A binder for this site has to cover exposed aromatic and methionine side chains while also satisfying the charged residues and backbone groups around them. The target is a YD repeat-containing protein from Glycomycetaceae, possibly a single domain of it, and the site spans a helical face and a neighboring strand.

Target sequence: MTWTWHFTDASGEPVEAPEGGDHSNQGDAESWLGEIWRDLAEEGAVMAILKEDDRTEYEMPLTSPE

Starting minibinder, 89 residues: MKAIHEIDGYEAEIDLSDSGKSALVRLRDLKTGKIIEVNVSDNDDQFFYYSKKNDTYMFRFKKDGIQFFGIVVIEDGELTVMGMEANLN

Folding the sequences together gives this model.
Amino acid sequence: MTWTWHFTDASGEPVEAPEGGDHSNQGDAESWLGEIWRDLAEEGAVMAILKEDDRTEYEMPLTSPE
Amino acid sequence: MKAIHEIDGYEAEIDLSDSGKSALVRLRDLKTGKIIEVNVSDNDDQFFYYSKKNDTYMFRFKKDGIQFFGIVVIEDGELTVMGMEANLN
Repeated sequence: MTWTWHFTDASGEPVEAPEGGDHSNQGDAESWLGEIWRDLAEEGAVMAILKEDDRTEYEMPLTSPE
Repeated sequence: MKAIHEIDGYEAEIDLSDSGKSALVRLRDLKTGKIIEVNVSDNDDQFFYYSKKNDTYMFRFKKDGIQFFGIVVIEDGELTVMGMEANLN
């Protein structure tokens, strides 16, 4: 099982994450997001989608700090 | 330290513990007035994480068939909800 994050901007277009986007468990994926979510928001990401392989676990809106 | 936020028909009160390793989350269903209260910490059934770089707390817990997620930050000595979502299982 591989846990991955997918990010989109306000237009629905993908926002690329820094390296290290693949995780072996949900907690590691979520900890990684906590460390980088501000950087992603600054690049225009407004939605974070967590998947386990092909299955969407959840989608979460991000609030821009600015 | 405490923040209040509305999410998907709930009023969520998040009270971050003094240790910063848990939070008491109280959810009030705005239609029925039912109260769900969970002390969330990092364990086998829950997720609680602090990023010192971002001064950010993240948590996830399940209650009554609903999975709740939250991102809260401390800015200028205040707890602010940056994101929160409820998902049915």

All structures and binding outcomes here are computational predictions, and none has been measured.

The binder lays a sheet across the site. Its F47, Y49, M58 and R60 cover the target helix from Q26 to E35, with R60 forming a salt bridge to E30. Binder T56, V73 and M82 surround target W37, loop residue N54 hydrogen-bonds to the helix backbone, and F69 and I71 rest on target Y58 and M60. Each mutant is compared with the parent, meaning the best design so far. Changes are always in the binder.

With F47Y/M82S, predicted affinity stays about the same, and the parent stands. Y47 keeps the ring's packing on target G27 and E30 and adds hydrogen bonding to S31. S82 retains the backbone pairing with target T63 but no longer packs against T63 or P65. A gain and a loss may cancel, or both may be unimportant.

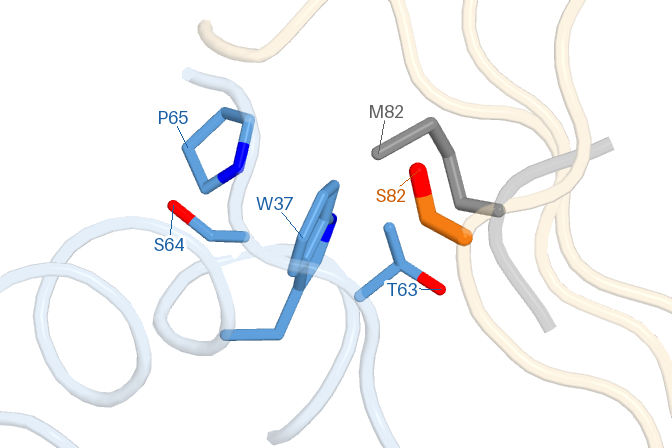
M82S beside target W37, T63 and P65, with the old side chain gray, the new one orange and target residues blue. Only one of the repeated predictions is pictured each time, with dashes for its possible hydrogen bonds; the description keeps to bonds found in a majority of the models.

N54Y/R60Y decreases predicted affinity. In the parent, N54 bonds to the backbone of target G34 and E35, and R60 pairs with target E30. Tyrosine offers neither a compact amide nor a positive charge, but the mutant cannot be placed reliably on the target, so its contacts are unknown.

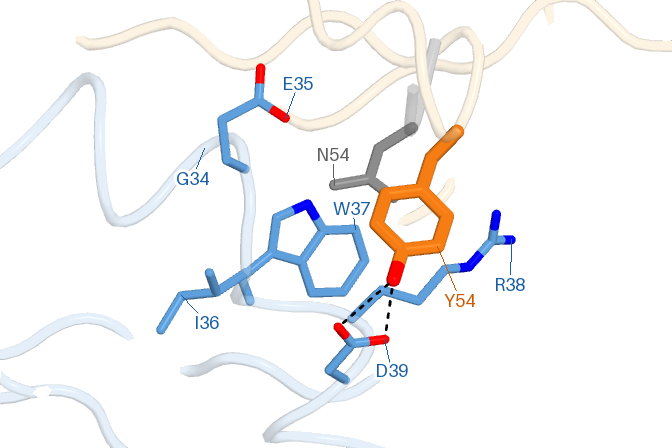
N54Y with target residues G34 through D39.

M82K/E85T increases predicted affinity greatly and becomes the parent. K82 preserves methionine's packing on target W37 and its backbone bond to T63. Where E85 only grazed the target strand, T85 packs on Y58 and M60 and bonds to the backbone of E59. Binder Q67 also gains contacts with target Q26 and Y58. Threonine suits a strand, and both changes make the binder less negative against an acidic target, so either could contribute.

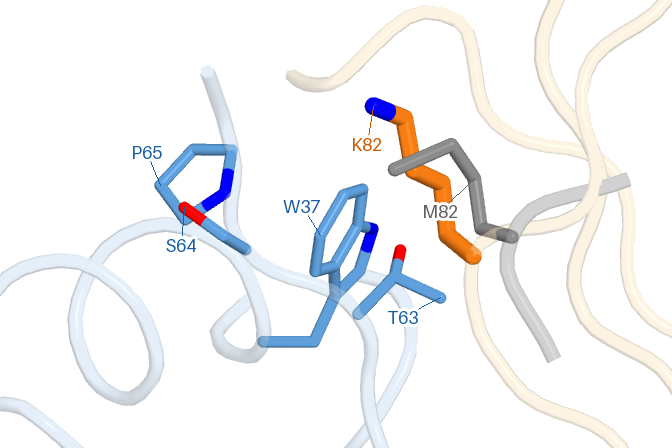
M82K near target W37, T63, S64 and P65.

Y49A/F69V leaves predicted affinity about level and is not kept. A49 gives up the hydrogen bond to target E35 and most of the contact with S31. V69 loses target E30 but still touches Y58 and M60. Binder S51 settles against target G34 and E35, which may compensate for the missing rings.

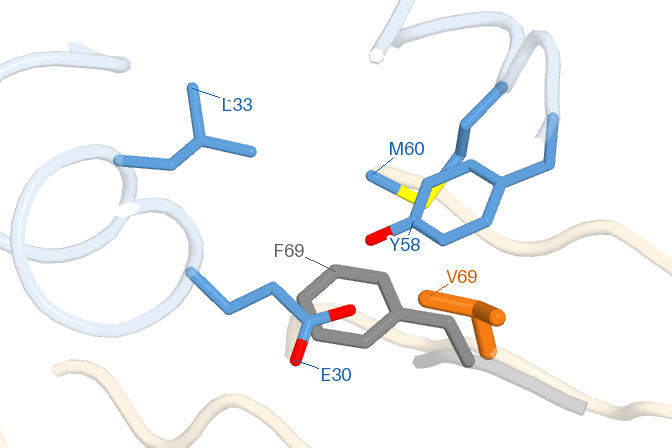
F69V among target E30, L33, Y58 and M60.

Under Q67V/V81Y, predicted affinity decreases sharply. Q67 hydrogen-bonds to target Q26 and E57 and lies against Y58, linking helix and strand. Valine's side chain cannot make those bonds and scarcely reaches Y58. Position 81 goes from brushing target T63 to having no stable contact. The lost amide is a plausible cause, although the bulky tyrosine could also disturb the binder itself.

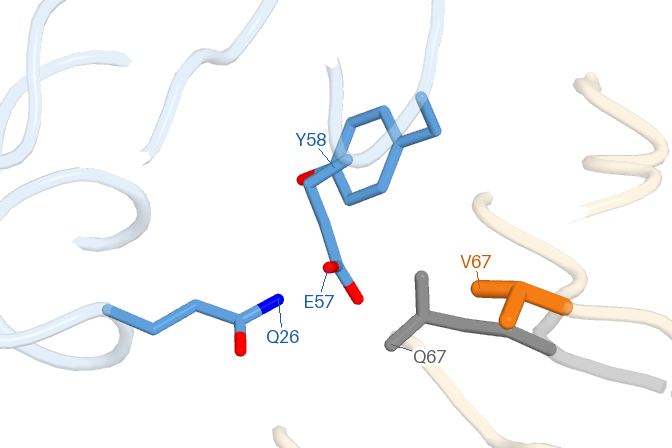
Q67V facing target Q26, E57 and Y58.

T56S decreases predicted affinity. Serine, like threonine, both packs against target W37 and hydrogen-bonds to it, so the direct contacts do not explain the result. Elsewhere, binder N54 loses its packing on target R38, and binder I71 on target L33, suggesting that removing a methyl group shifts the surrounding fit.

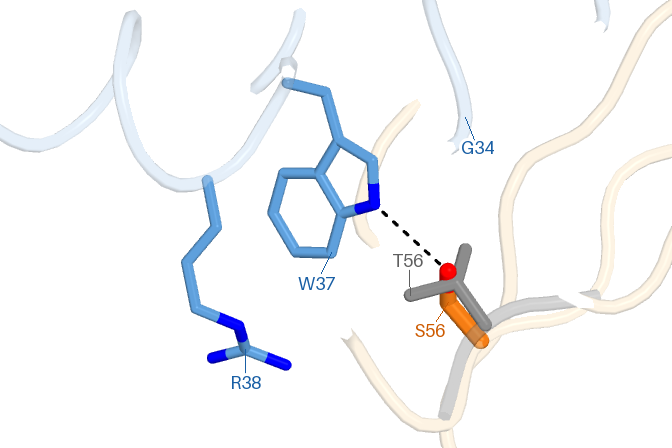
T56S next to target G34, W37 and R38.

F69V on its own makes little difference to predicted affinity, and the parent keeps F69. Valine again lets go of target E30 while holding Y58 and M60. A small branched hydrocarbon appears sufficient for this hydrophobic patch on the strand.

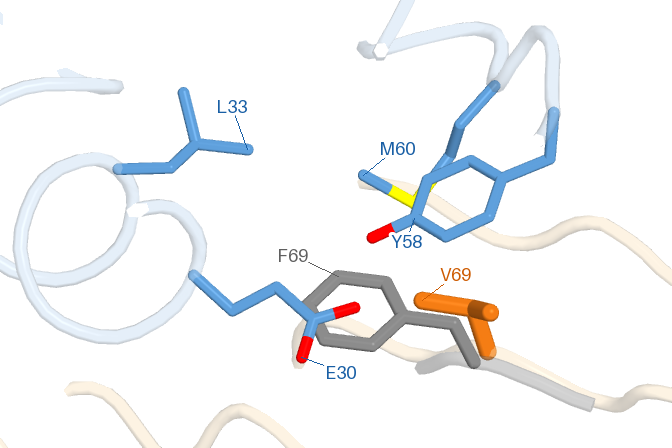
F69V with target E30, L33, Y58 and M60.

For R60K, predicted affinity decreases. Lysine maintains the salt bridge to target E30 but lacks arginine's packing on Q26, and binder K53 loses its bond to the backbone of target E35. Charge alone seems insufficient here: the broad, flat guanidinium group probably covers the helix better than a terminal amine can.

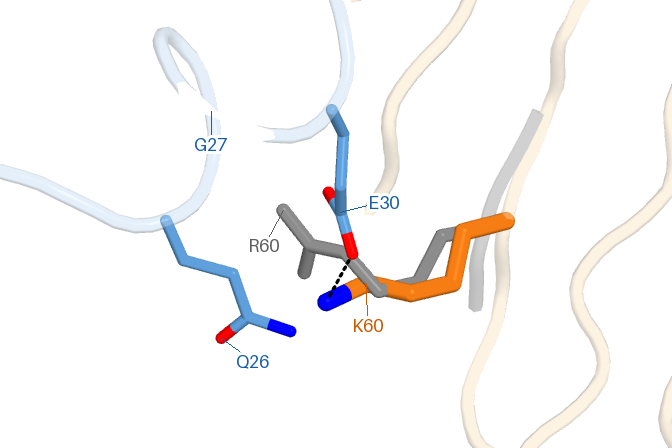
R60K beside target Q26, G27 and E30.

F47A has no clear effect on predicted affinity and is set aside. Alanine withdraws from target G27 and hardly meets E30. Binder Y49 takes up contact with both, surrendering its hydrogen bond to target E35. A neighboring aromatic residue can apparently fill in for a deleted one.

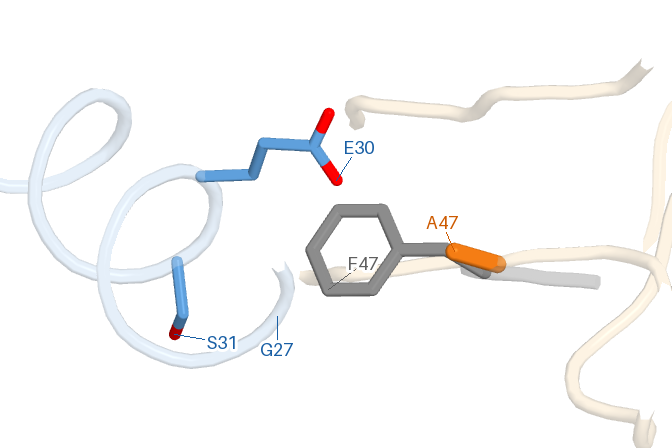
F47A opposite target G27, E30 and S31.

M84Y brings a decrease in predicted affinity. Both side chains make only glancing contact with target M60 and P61, so the rigid ring adds bulk without adding packing. Binder Q67 also loses its bond to target Q26, but the contacts offer no firm explanation.

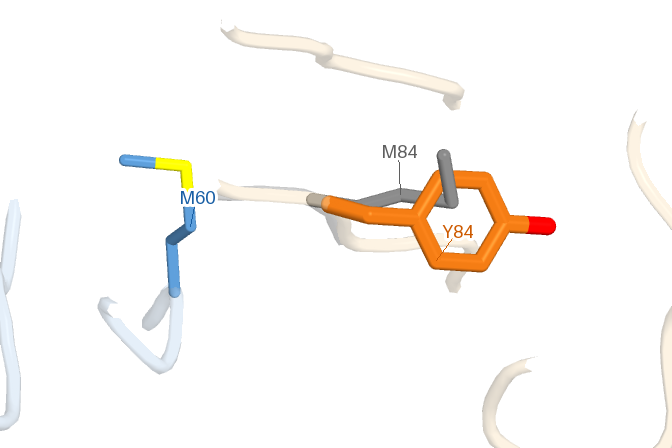
M84Y near target M60.

Q67E/K82M holds predicted affinity roughly steady, and neither change is retained. E67 trades glutamine's hydrogen bonds for a negative charge close to target E57, which should be unfavorable. Meanwhile M82 adds packing on target S64 and P65, and binder E75 forms a salt bridge with target R38. These effects may offset one another.

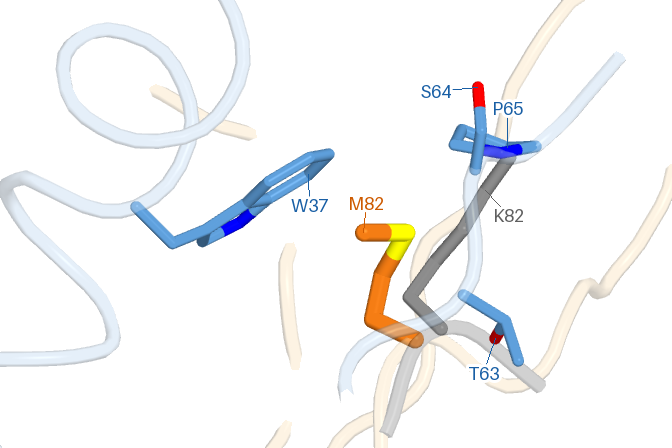
K82M alongside target W37, T63, S64 and P65.

With V73A, predicted affinity increases, and this mutant becomes the parent. Neither valine nor alanine does more than skim target W37 and R38. The gains lie elsewhere: binder E75 pairs with target R38, and binder M84 makes a backbone hydrogen bond with target P61. Binder Q67 releases target Q26, and I71 comes off W37. A smaller side chain may let the sheet seat more favorably.

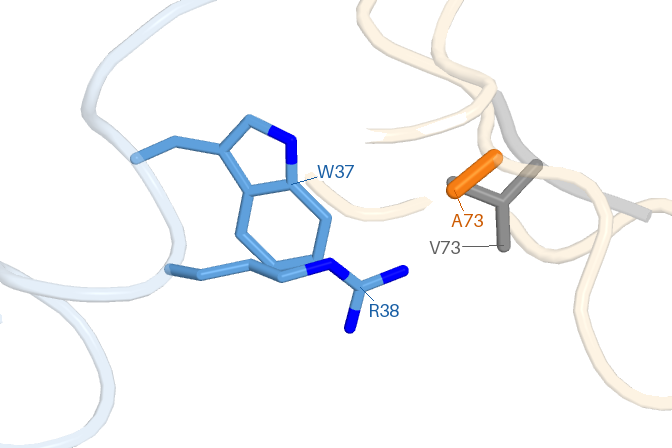
V73A beside target W37 and R38.

F69V in this parent leaves predicted affinity essentially unchanged and is not adopted. Valine keeps target Y58 and M60 and loses E30. Binder M58 picks up packing on target E30 and L33, so its flexible side chain may be covering for the absent ring.

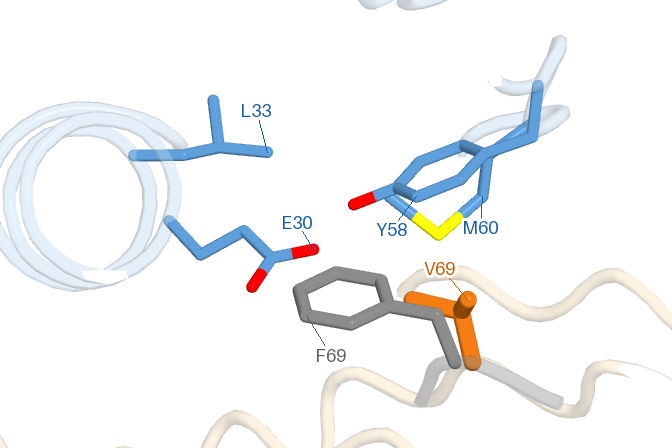
F69V surrounded by target E30, L33, Y58 and M60.

T56S/K82M decreases predicted affinity. S56 preserves the contacts with target W37, and M82 adds packing on target P65, but the backbone bond between binder M84 and target P61 disappears. Since T56S alone was unfavorable in the previous parent, it may contribute here, though this pair does not separate the effects.

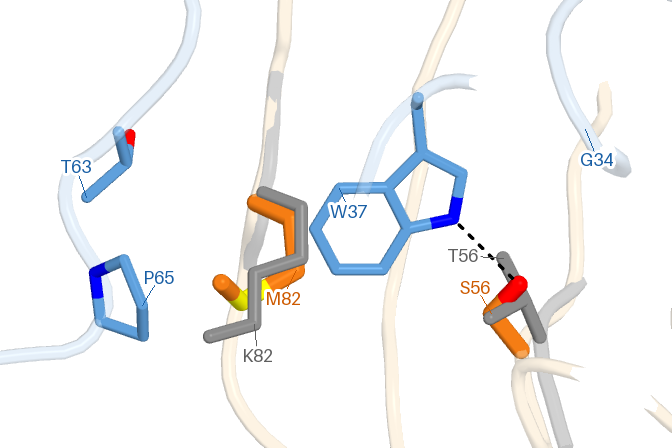
T56S and K82M with target G34, W37, T63 and P65.

After G70A/K82M, predicted affinity is about the same, so the parent stays. Position 70 has no lasting target contact as either glycine or alanine. M82 meets target W37 and T63 much as lysine does. The backbone bond from binder M84 to target P61 is lost again, this time with no evident net cost.

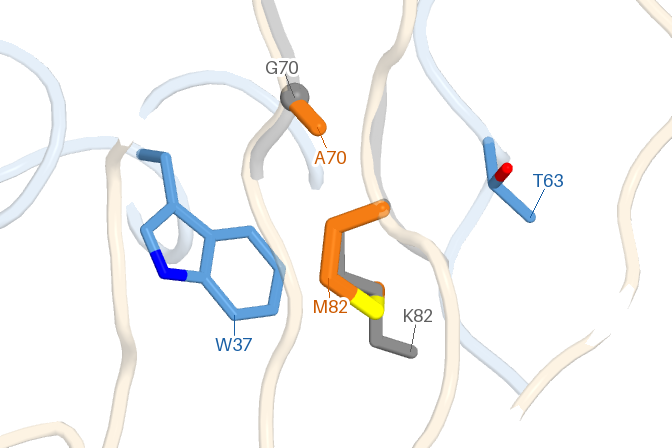
G70A and K82M with target W37 and T63.

T56S/F69V increases predicted affinity, and both changes pass into the parent. S56 still bonds to target W37, and V69 still packs on target Y58 and M60. Around them, binder Y49 gains target G34, N54 gains W37, and K53 forms a salt bridge with D39. That bridge also appears in poorer mutants, so it is not a sufficient explanation. Separately, T56S was unfavorable in an earlier parent and F69V was neutral. Perhaps trimming both allows a fit that neither permits alone.

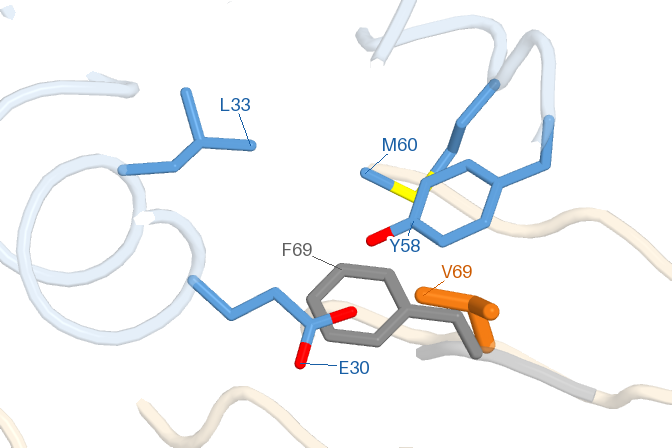
F69V set against target E30, L33, Y58 and M60.

With N54F/S56N, predicted affinity decreases. F54 lies on target E35, I36 and R38, but its ring cannot reproduce asparagine's hydrogen bonds to the backbone of G34 and E35. N56 keeps target W37 and adds a bond to G34, while binder K82 comes close to the like charge of target R38. Exposed backbone near a helix end generally favors polar partners, which may explain why both mutants with a ring at 54 fare poorly.

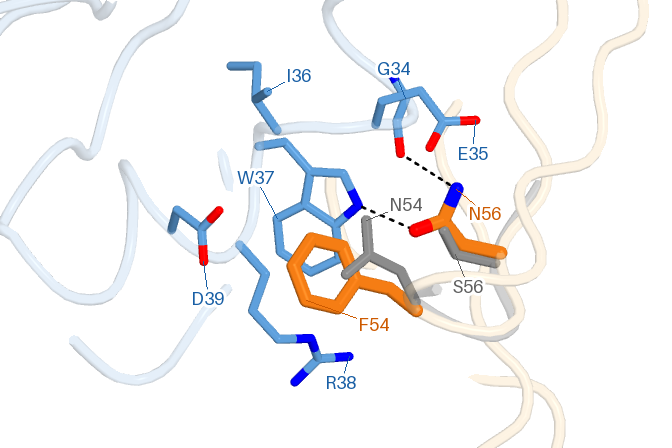
N54F and S56N along target G34 through D39.

Q67F decreases predicted affinity. Phenylalanine packs on target Y58 but forfeits the hydrogen bond to E57. This single change suggests that a polar side chain serves better here than a hydrophobic one, consistent with the poor mutant carrying valine and the tolerated one carrying glutamate.

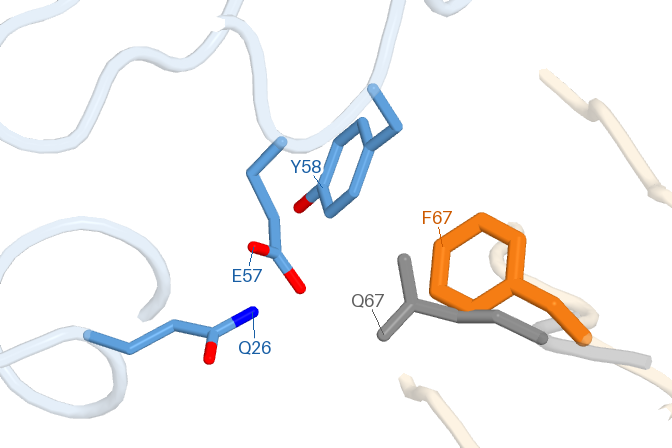
Q67F near target Q26, E57 and Y58.

G70A increases predicted affinity and is carried forward. Neither residue has a stable contact with the target, but binder K62 gains a salt bridge to target E57. Alanine is less flexible than glycine and may steady the strand that carries Q67, V69 and I71. Its earlier neutral showing could reflect either the accompanying K82M or the different parent.

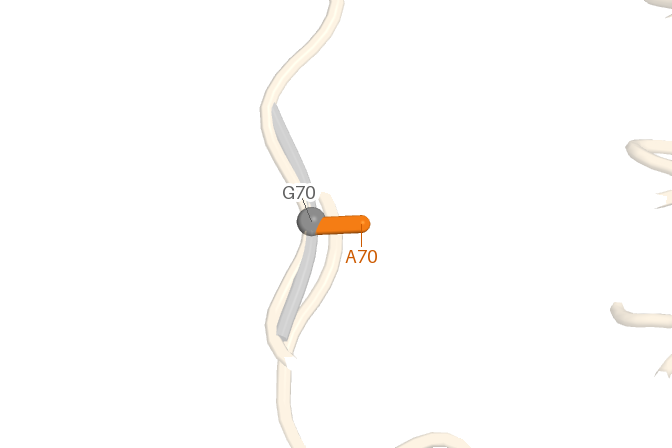
G70A, with no target residue close enough to be drawn.

This mutant is the best design overall. It differs from the start by T56S/F69V/G70A/V73A/M82K/E85T, its predicted affinity is far higher, and its interface is modelled with confidence.

Final sequence: MKAIHEIDGYEAEIDLSDSGKSALVRLRDLKTGKIIEVNVSDNDDQFFYYSKKNDSYMFRFKKDGIQFVAIVAIEDGELTVKGMTANLN

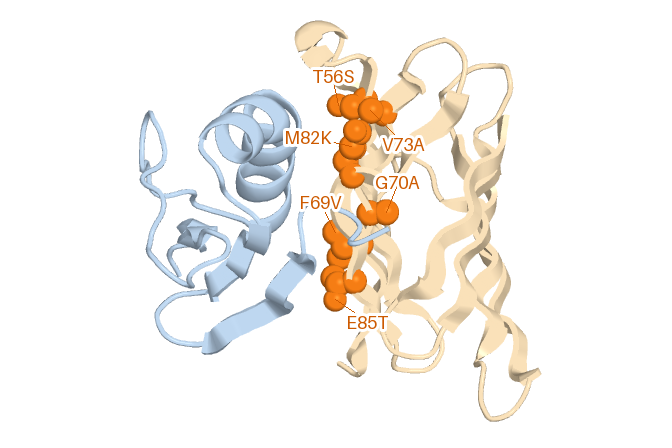
The whole final complex, with the target pale blue, the binder pale orange and side chains that differ from the start as orange spheres.

Along the target helix, the predictions favor well-matched polar groups: arginine at binder position 60 against target E30 and Q26, asparagine at 54 against the backbone of G34 and E35, and a small hydroxyl residue at 56 against W37. Binder M58 and I71 supply the hydrophobic center. The rings at 47 and 49 add coverage, though each can be lost in at least one setting. At the edges, binder K53, K62 and E75 meet the opposite charges of target D39, E57 and R38.

Along the target strand, the predictions favor glutamine at binder position 67 for target E57, and a hydrophobic residue at 69 for Y58 and M60. Lysine at 82 and threonine at 85 together give the largest predicted gain, in a segment that hydrogen-bonds to the target backbone at E59, P61 and T63. Alanine is favored at binder positions 70 and 73, apparently for indirect reasons, and serine at 56 is favored only in the company of valine at 69.

The changes to avoid, by these predictions, are lysine at 60, a hydrophobic side chain at 67, tyrosine at 84 and probably any aromatic ring at 54. The modelled site rewards compact side chains and satisfied hydrogen bonds more than added bulk.